The target is a bacterial protein, or one domain of it, annotated as "Signal peptide prediction": MSKLIPLSRRILAYIWASPYTLLGVTIGLLLGGQFRWFEGVIEIHSRRIANLLEGLWVPAMALTLGHVVFGHDGDALEMTRVHERVHVRQYERWGPAFVPAYLIYWWLLQRRGQDGYRENPFEIEAYEADTPQWH

The starting binder is a nanobody, numbered sequentially along its chain: EVKLVESGGGLVQPGGSLRLSCAASGSSSNIKVMGWYRQTPGKQRDLVADINIFYYTRYGDSVKGRFTISRDNTKNTVYLQMNSLKPEDTAVYYCYGRDYDRNEYWGQGTQVTVSS

A model of the two together, with the target as the first chain:
């Protein structure tokens, strides 16, 4: 039974991020999403989800909540996958604290006259992971 | 097939402003990087600015601080706000796009002339 450690760590990661994952699944169901399980992540899209993403403060092609990733459509989910998977790992690391931490960084950056999105350490990490494919 | 349609060029006095727009048609959401290059006669095309779908930007050294690029992902449209224009900014400005598969797309070019 030499492989129990990787499975047990995976289960703990899902549990640790679960408040956000449950929220994401609930939103996906309420917005009539089409669900796909892919590489340990629930990817969800619909027209109503696309409308939600367009209305965000920073309009987005995809958005991560725990182990749920919302996208405008299947193509948007595919082209953002590397970037959004970094956010999934951040949720696994920070658990319930991730969103508060993200928003605290946003607030501190804004008070310094900086861009709360582009200069956010969590977004910089995601950008750097995806950089060879973009630019 | 993706086509890039540019608009907004023209003649302006030094110190003036112009706003360029470029819309991608025939593609719904797949243009990962969009932006502009410019070319003066006898020279190669130089990067002016680009922006990816996550809003990260690059600027050419000569335009940094004067030009601002922005993007509306829902319309597949990119905008270049050009302020404090100088005669050396005179060029043909080409819209540029690159998709996920690294295919490159170029617009027809729009003339920007900065002259008194």
């Amino acid at each position: 039974m030499s492989k129990l450690i990787p499975l047990s760590r995976r289960i703990l990661a899902y549990i640790w991020a679960s408040p956000y994952t449950l929220l994401g699944v609930t939103i996906g169901l309420l917005l009539g999403g089409q669900f796909r399980w892919f590489e340990g992540v629930i990817e969800i899209h619909s027209r109503r989800i696309a409308n939600l993403l367009e209305g965000l403060w920073v309009p987005a092609m995809a958005l991560t909540l725990g182990h749920v990733v919302f996208g405008h459509d299947g193509d948007a989910l595919e082209m953002t996958r590397v970037h959004e998977r970094v956010h999934v790992r951040q949720y696994e690391r920070w658990g319930p604290a991730f969103v508060p931490a993200y928003l605290i960084y946003w607030w501190l950056l804004q008070r310094r006259g900086q861009d709360g999105y582009r200069e956010n350490p969590f977004e910089i990490e995601a950008y750097e992971a995806d950089t060879p494919q973009w630019h | 097939e993706v086509k890039l349609v540019e608009s907004g060029g023209g003649l302006v006095q030094p110190g003036g402003s112009l706003r360029l727009s470029c819309a991608a048609s025939g593609s719904s959401s797949n243009i990962k990087v969009m932006g502009w290059y410019r070319q003066t006669p006898g020279k190669q095309r130089d990067l002016v600015a680009d922006i990816n779908i996550f809003y990260y930007t690059r600027y050419g050294d000569s335009v940094k601080g004067r030009f601002t690029i922005s993007r509306d992902n829902t319309k597949n449209t990119v905008y270049l706000q050009m302020n404090s224009l100088k005669p050396e900014d005179t060029a043909v400005y080409y819209c540029y796009g690159r998709d996920y598969d690294r295919n490159e797309y170029w617009g027809q070019g729009t003339q920007v002339t900065v002259s008194s």

The site combines helical target residues, including D75, M79, H83 and Y127, with loops carrying V58, P59, Y117, R118 and the tail from P132 to H135. Structures and outcomes here are all computed, with nothing measured. Each candidate is built on and compared with the template, the best design so far.

The first candidate, V33L+Y56R+R58D+R98A, seems in the model to bind far less strongly than the starting design. In the template, binder V33 rests on target W134, binder Y56 lies against target R118 and Y127, and both replaced arginines contact target H135. The variant has no reliable pose, so we can't tell which change matters.

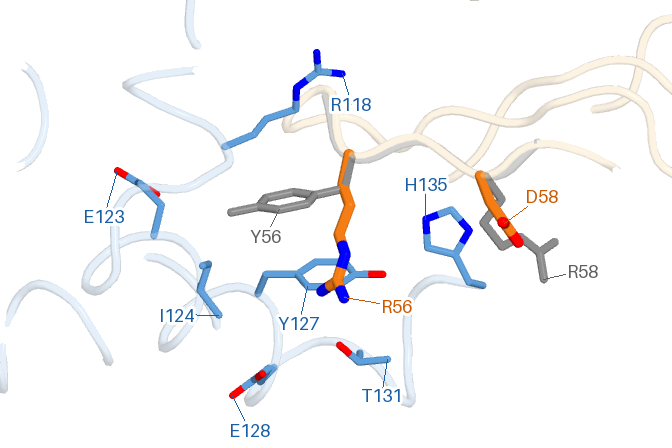
Y56R and R58D overlaid on the template's pose near target R118, Y127 and H135, with old side chains gray, new ones orange and target residues blue. In every panel, a dashed line is a polar contact in that particular model; the text goes by what most predictions agree on, which may be fewer bonds.

Our model estimates that V33N diminishes binding. The asparagine still touches target W134, but binder R58 loses its hydrogen bond to target H135. A small polar amide is probably a poorer partner for the tryptophan ring than a hydrophobic side chain.

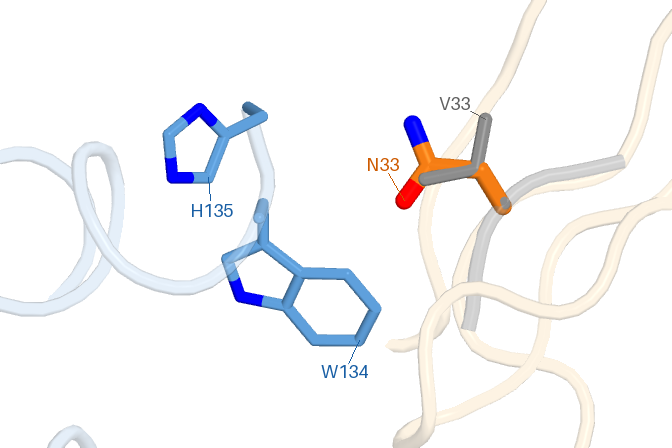
V33N beside target W134 and H135.

For S29H+N52S+F54L+Y55R, predicted affinity declines sharply. Binder S29 only grazes the target and N52 meets target W134, while binder F54 sits against target T80, H83 and W134, and binder Y55 covers target V58, P59 and Y117. Removing both rings may be the problem, but the model finds no convincing pose to check.

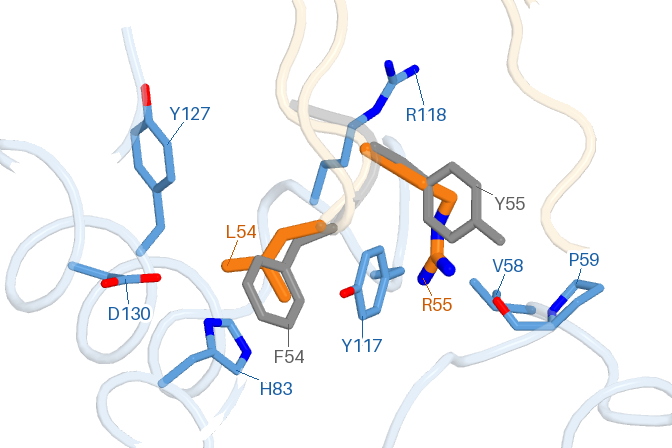
F54L and Y55R overlaid on the template's pose near target V58, P59, H83 and Y117.

Given N30R, the model expects improved binding. The asparagine simply rests against target D75, whereas arginine keeps that contact and forms salt bridges with target D75 and E78. Binder K32 also gains a hydrogen bond to the backbone of target M79. A long, positive side chain seems to suit this acidic patch, and N30R becomes the template.

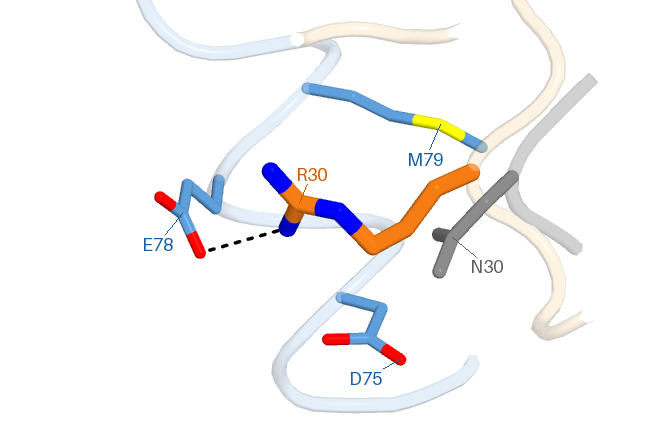
N30R with target D75, E78 and M79.

It seems from the prediction that T57G binds less strongly than the template. The threonine only brushes target R118, and glycine makes no lasting contact. Elsewhere, despite some new packing, binder R30 loses its salt bridge to target E78, and binder K32 loses its bonds to target M79 and D130. Glycine may loosen CDR2 and shift the whole fit.

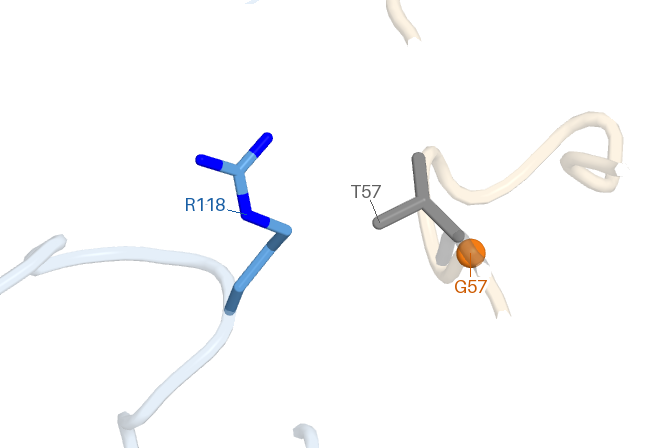
T57G near target R118.

Our model estimates that Y55G greatly diminishes binding. The tyrosine lies on target V58 and P59 and hydrogen bonds to the P59 backbone, while its own backbone bonds to target R118. With glycine, no dependable pose emerges, suggesting that the ring helps anchor CDR2.

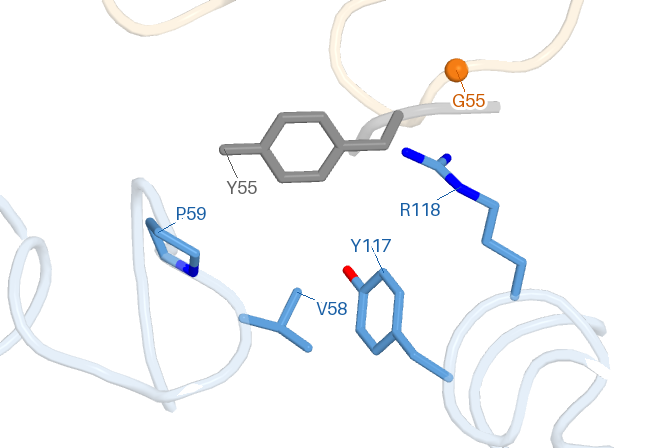
Y55G with target V58, P59, Y117 and R118.

For S28K+Y56F+R58Y+D99N, predicted affinity improves. Binder F56 gives up the tyrosine's hydrogen bonds to the backbone of target R118 and E123, but nestles more broadly among target Y117, R118, E123, I124 and Y127. Binder Y58 keeps contact with target H135 without the arginine's hydrogen bond, K28 stays clear of the target, and N99 grazes target M79.

Meanwhile, binder R30 trades target E78 for D73 and settles against target M61 and M79, and binder K32 leaves target W134. The wider aromatic packing may help, though no substitution is isolated. All four join the template.

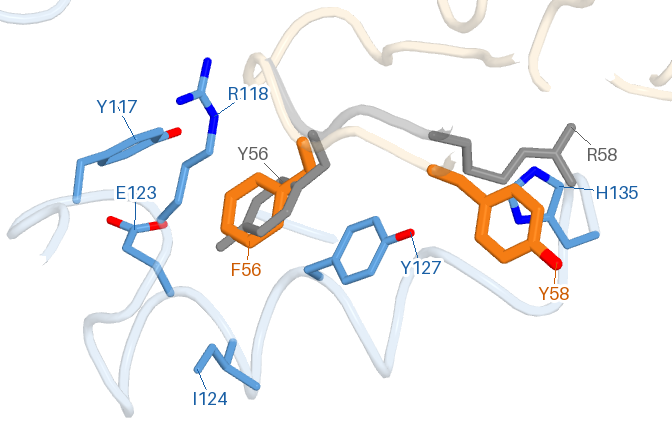
Y56F and R58Y among target Y117, R118, I124, Y127 and H135.

Given Y58T, the model expects essentially unaltered binding. Tyrosine leans on target H135, while the shorter threonine only skims target Y127. That ring contact apparently adds little here, and the template keeps Y58.

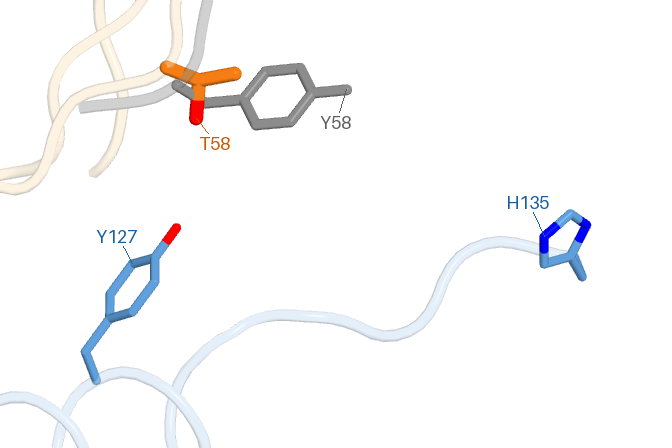
Y58T near target Y127 and H135.

The R30S+V33T+Y55G+F56Y variant appears in the model to bind much less strongly. It removes the arginine that pairs with target D73 and D75 and the ring on target V58, and adds hydroxyls beside target W134 and Y127. No credible pose remains to separate these effects.

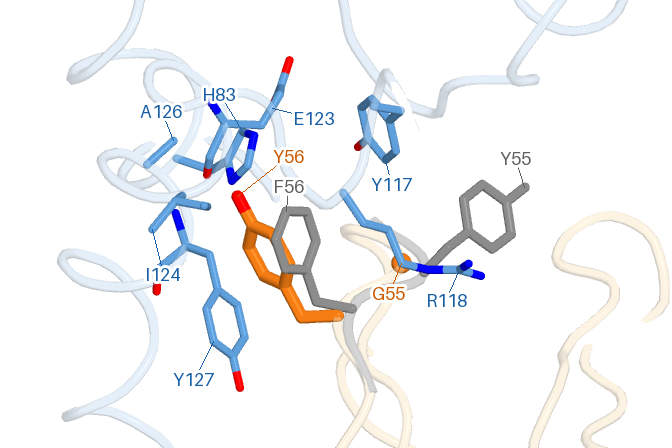
F56Y and Y55G overlaid on the template's pose near target Y117, R118, E123 and Y127.

Our model estimates that Y55G alone diminishes binding on this template too, though less severely than before. The backbone hydrogen bond to target R118 survives, but the contacts with target V58 and P59 vanish, and binder V33 slips off target W134. The substitutions adopted since may help hold the pose without the ring.

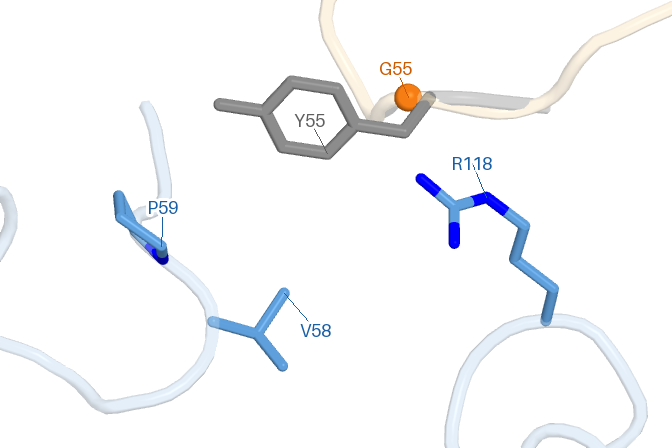
Y55G with target V58, P59 and R118.

For Y55W, predicted affinity declines. Tryptophan rests on target P59 and retains the backbone bond to target R118, but loses the V58 contact and the hydrogen bond to the P59 backbone. Aromatic bulk alone seems insufficient, so tyrosine's shape and hydroxyl probably matter.

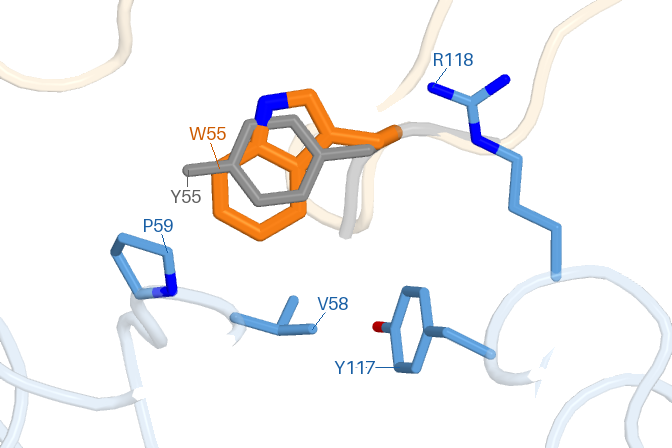
Y55W with target V58, P59, Y117 and R118.

Given K28S+I31L+F56Y+R102G, the model expects diminished binding. Binder positions 28 and 102 have no stable target contact either way, and 31 still just grazes target M79. Binder Y56 hydrogen bonds to the backbone of target R118, E123 and I124 but packs less widely than phenylalanine, and binder K32 loses its bond to the backbone of target M79. Packing may outweigh hydrogen bonding at 56, although the accompanying substitutions leave that uncertain.

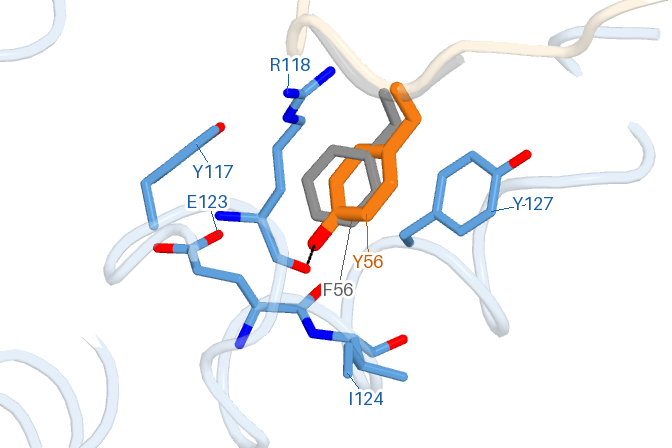
F56Y among target Y117, R118, E123, I124 and Y127.

It seems from the prediction that D50Q+I53F+Y55I+F56V binds far less strongly. In the template, binder D50 touches target W134, and binder I53 meets target M61 and M79. The variant enlarges both and replaces the rings at 55 and 56 with smaller, branched side chains. Crowding or lost packing could be responsible, but there is no trustworthy pose to inspect.

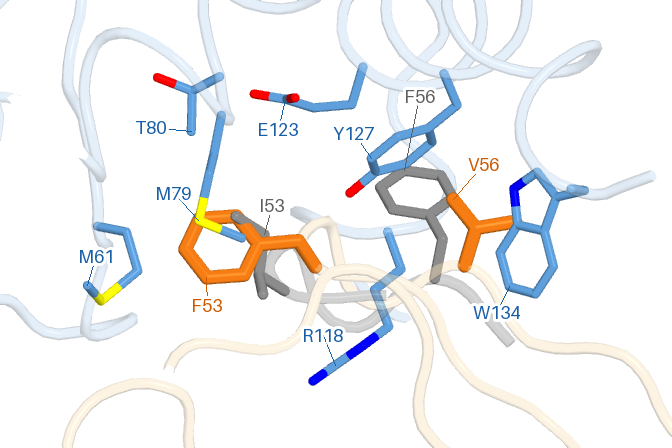
F56V and I53F overlaid on the template's pose near target M61, M79, R118 and Y127.

Our model estimates that V33W boosts binding. Valine reaches only target W134, whereas tryptophan spans target Y127, P132, W134 and H135. Binder D50 and Y96 also gain hydrogen bonds to target W134, and D50 now touches H135. The broad indole seems to fill space among the target's rings that valine and asparagine cannot. V33W enters the template.

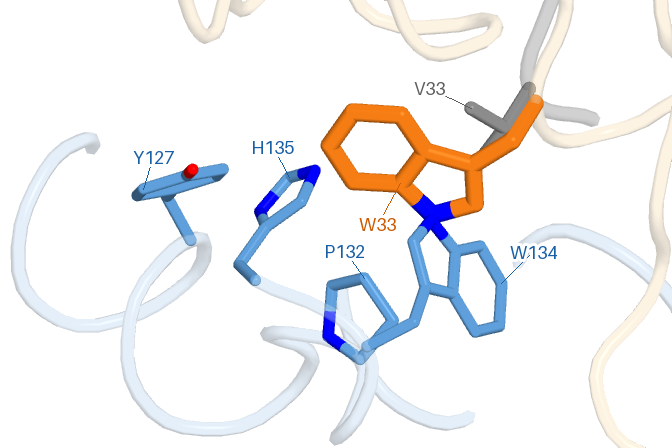
V33W among target Y127, P132, W134 and H135.

For I53G+Y58L+Y100R+R102K, predicted affinity declines steeply, and the model cannot place the binder reliably. In the template, binder Y100 hydrogen bonds to target D130 and lies against P132 and W134. Binder I53 meets target M61, binder Y58 meets target H135, and R102 makes no consistent contact. Since position 58 tolerated threonine earlier, losing I53 or Y100 is the likelier cause, though neither is tested alone.

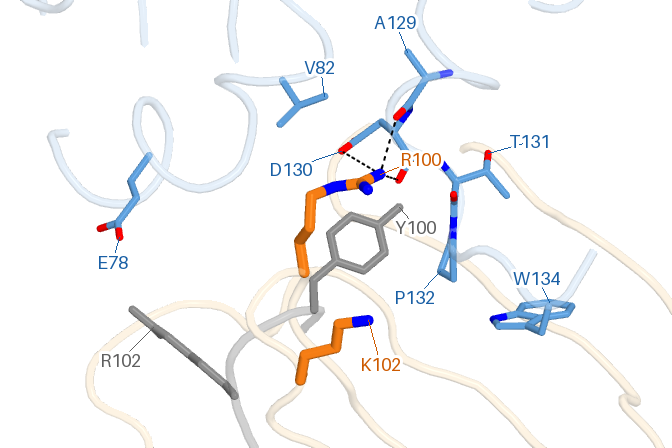
Y100R and R102K overlaid on the template's pose near target D130, P132 and W134.

The best design overall carries S28K+N30R+V33W+Y56F+R58Y+D99N. It is predicted to bind far better than the start, with moderate confidence in the modelled interface: EVKLVESGGGLVQPGGSLRLSCAASGSKSRIKWMGWYRQTPGKQRDLVADINIFYFTYYGDSVKGRFTISRDNTKNTVYLQMNSLKPEDTAVYYCYGRNYDRNEYWGQGTQVTVSS

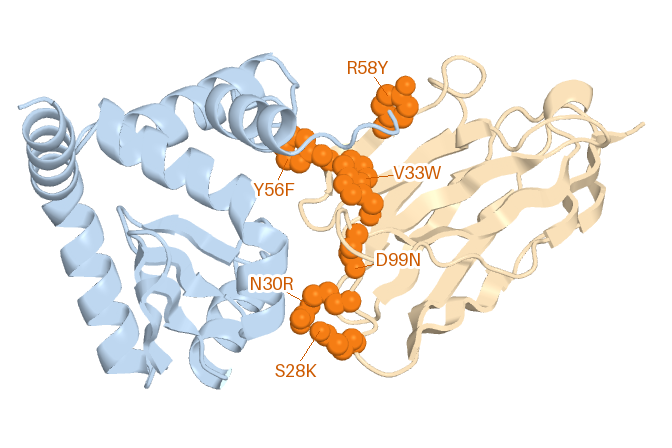
The final complex, with the target pale blue, the binder pale orange and side chains that differ from the start as orange spheres.

For this target, the predictions favor a binder that pairs positive charge with well-fitted aromatic rings. Single substitutions support arginine at binder position 30, facing acidic target D73 and D75, tryptophan at 33, against target Y127 and the P132 to H135 tail, and tyrosine at 55, by target V58. Phenylalanine at 56, between target Y117 and Y127, is favored only as part of a group.

Binder K32, D50, I53, F54, Y96 and Y100 also carry the modelled interface, though none is tested alone, while position 58 accepts either tyrosine or threonine. The predictions argue against asparagine at 33, glycine at 55 or 57, tryptophan at 55, and combinations that strip rings from the 54 to 56 stretch of CDR2.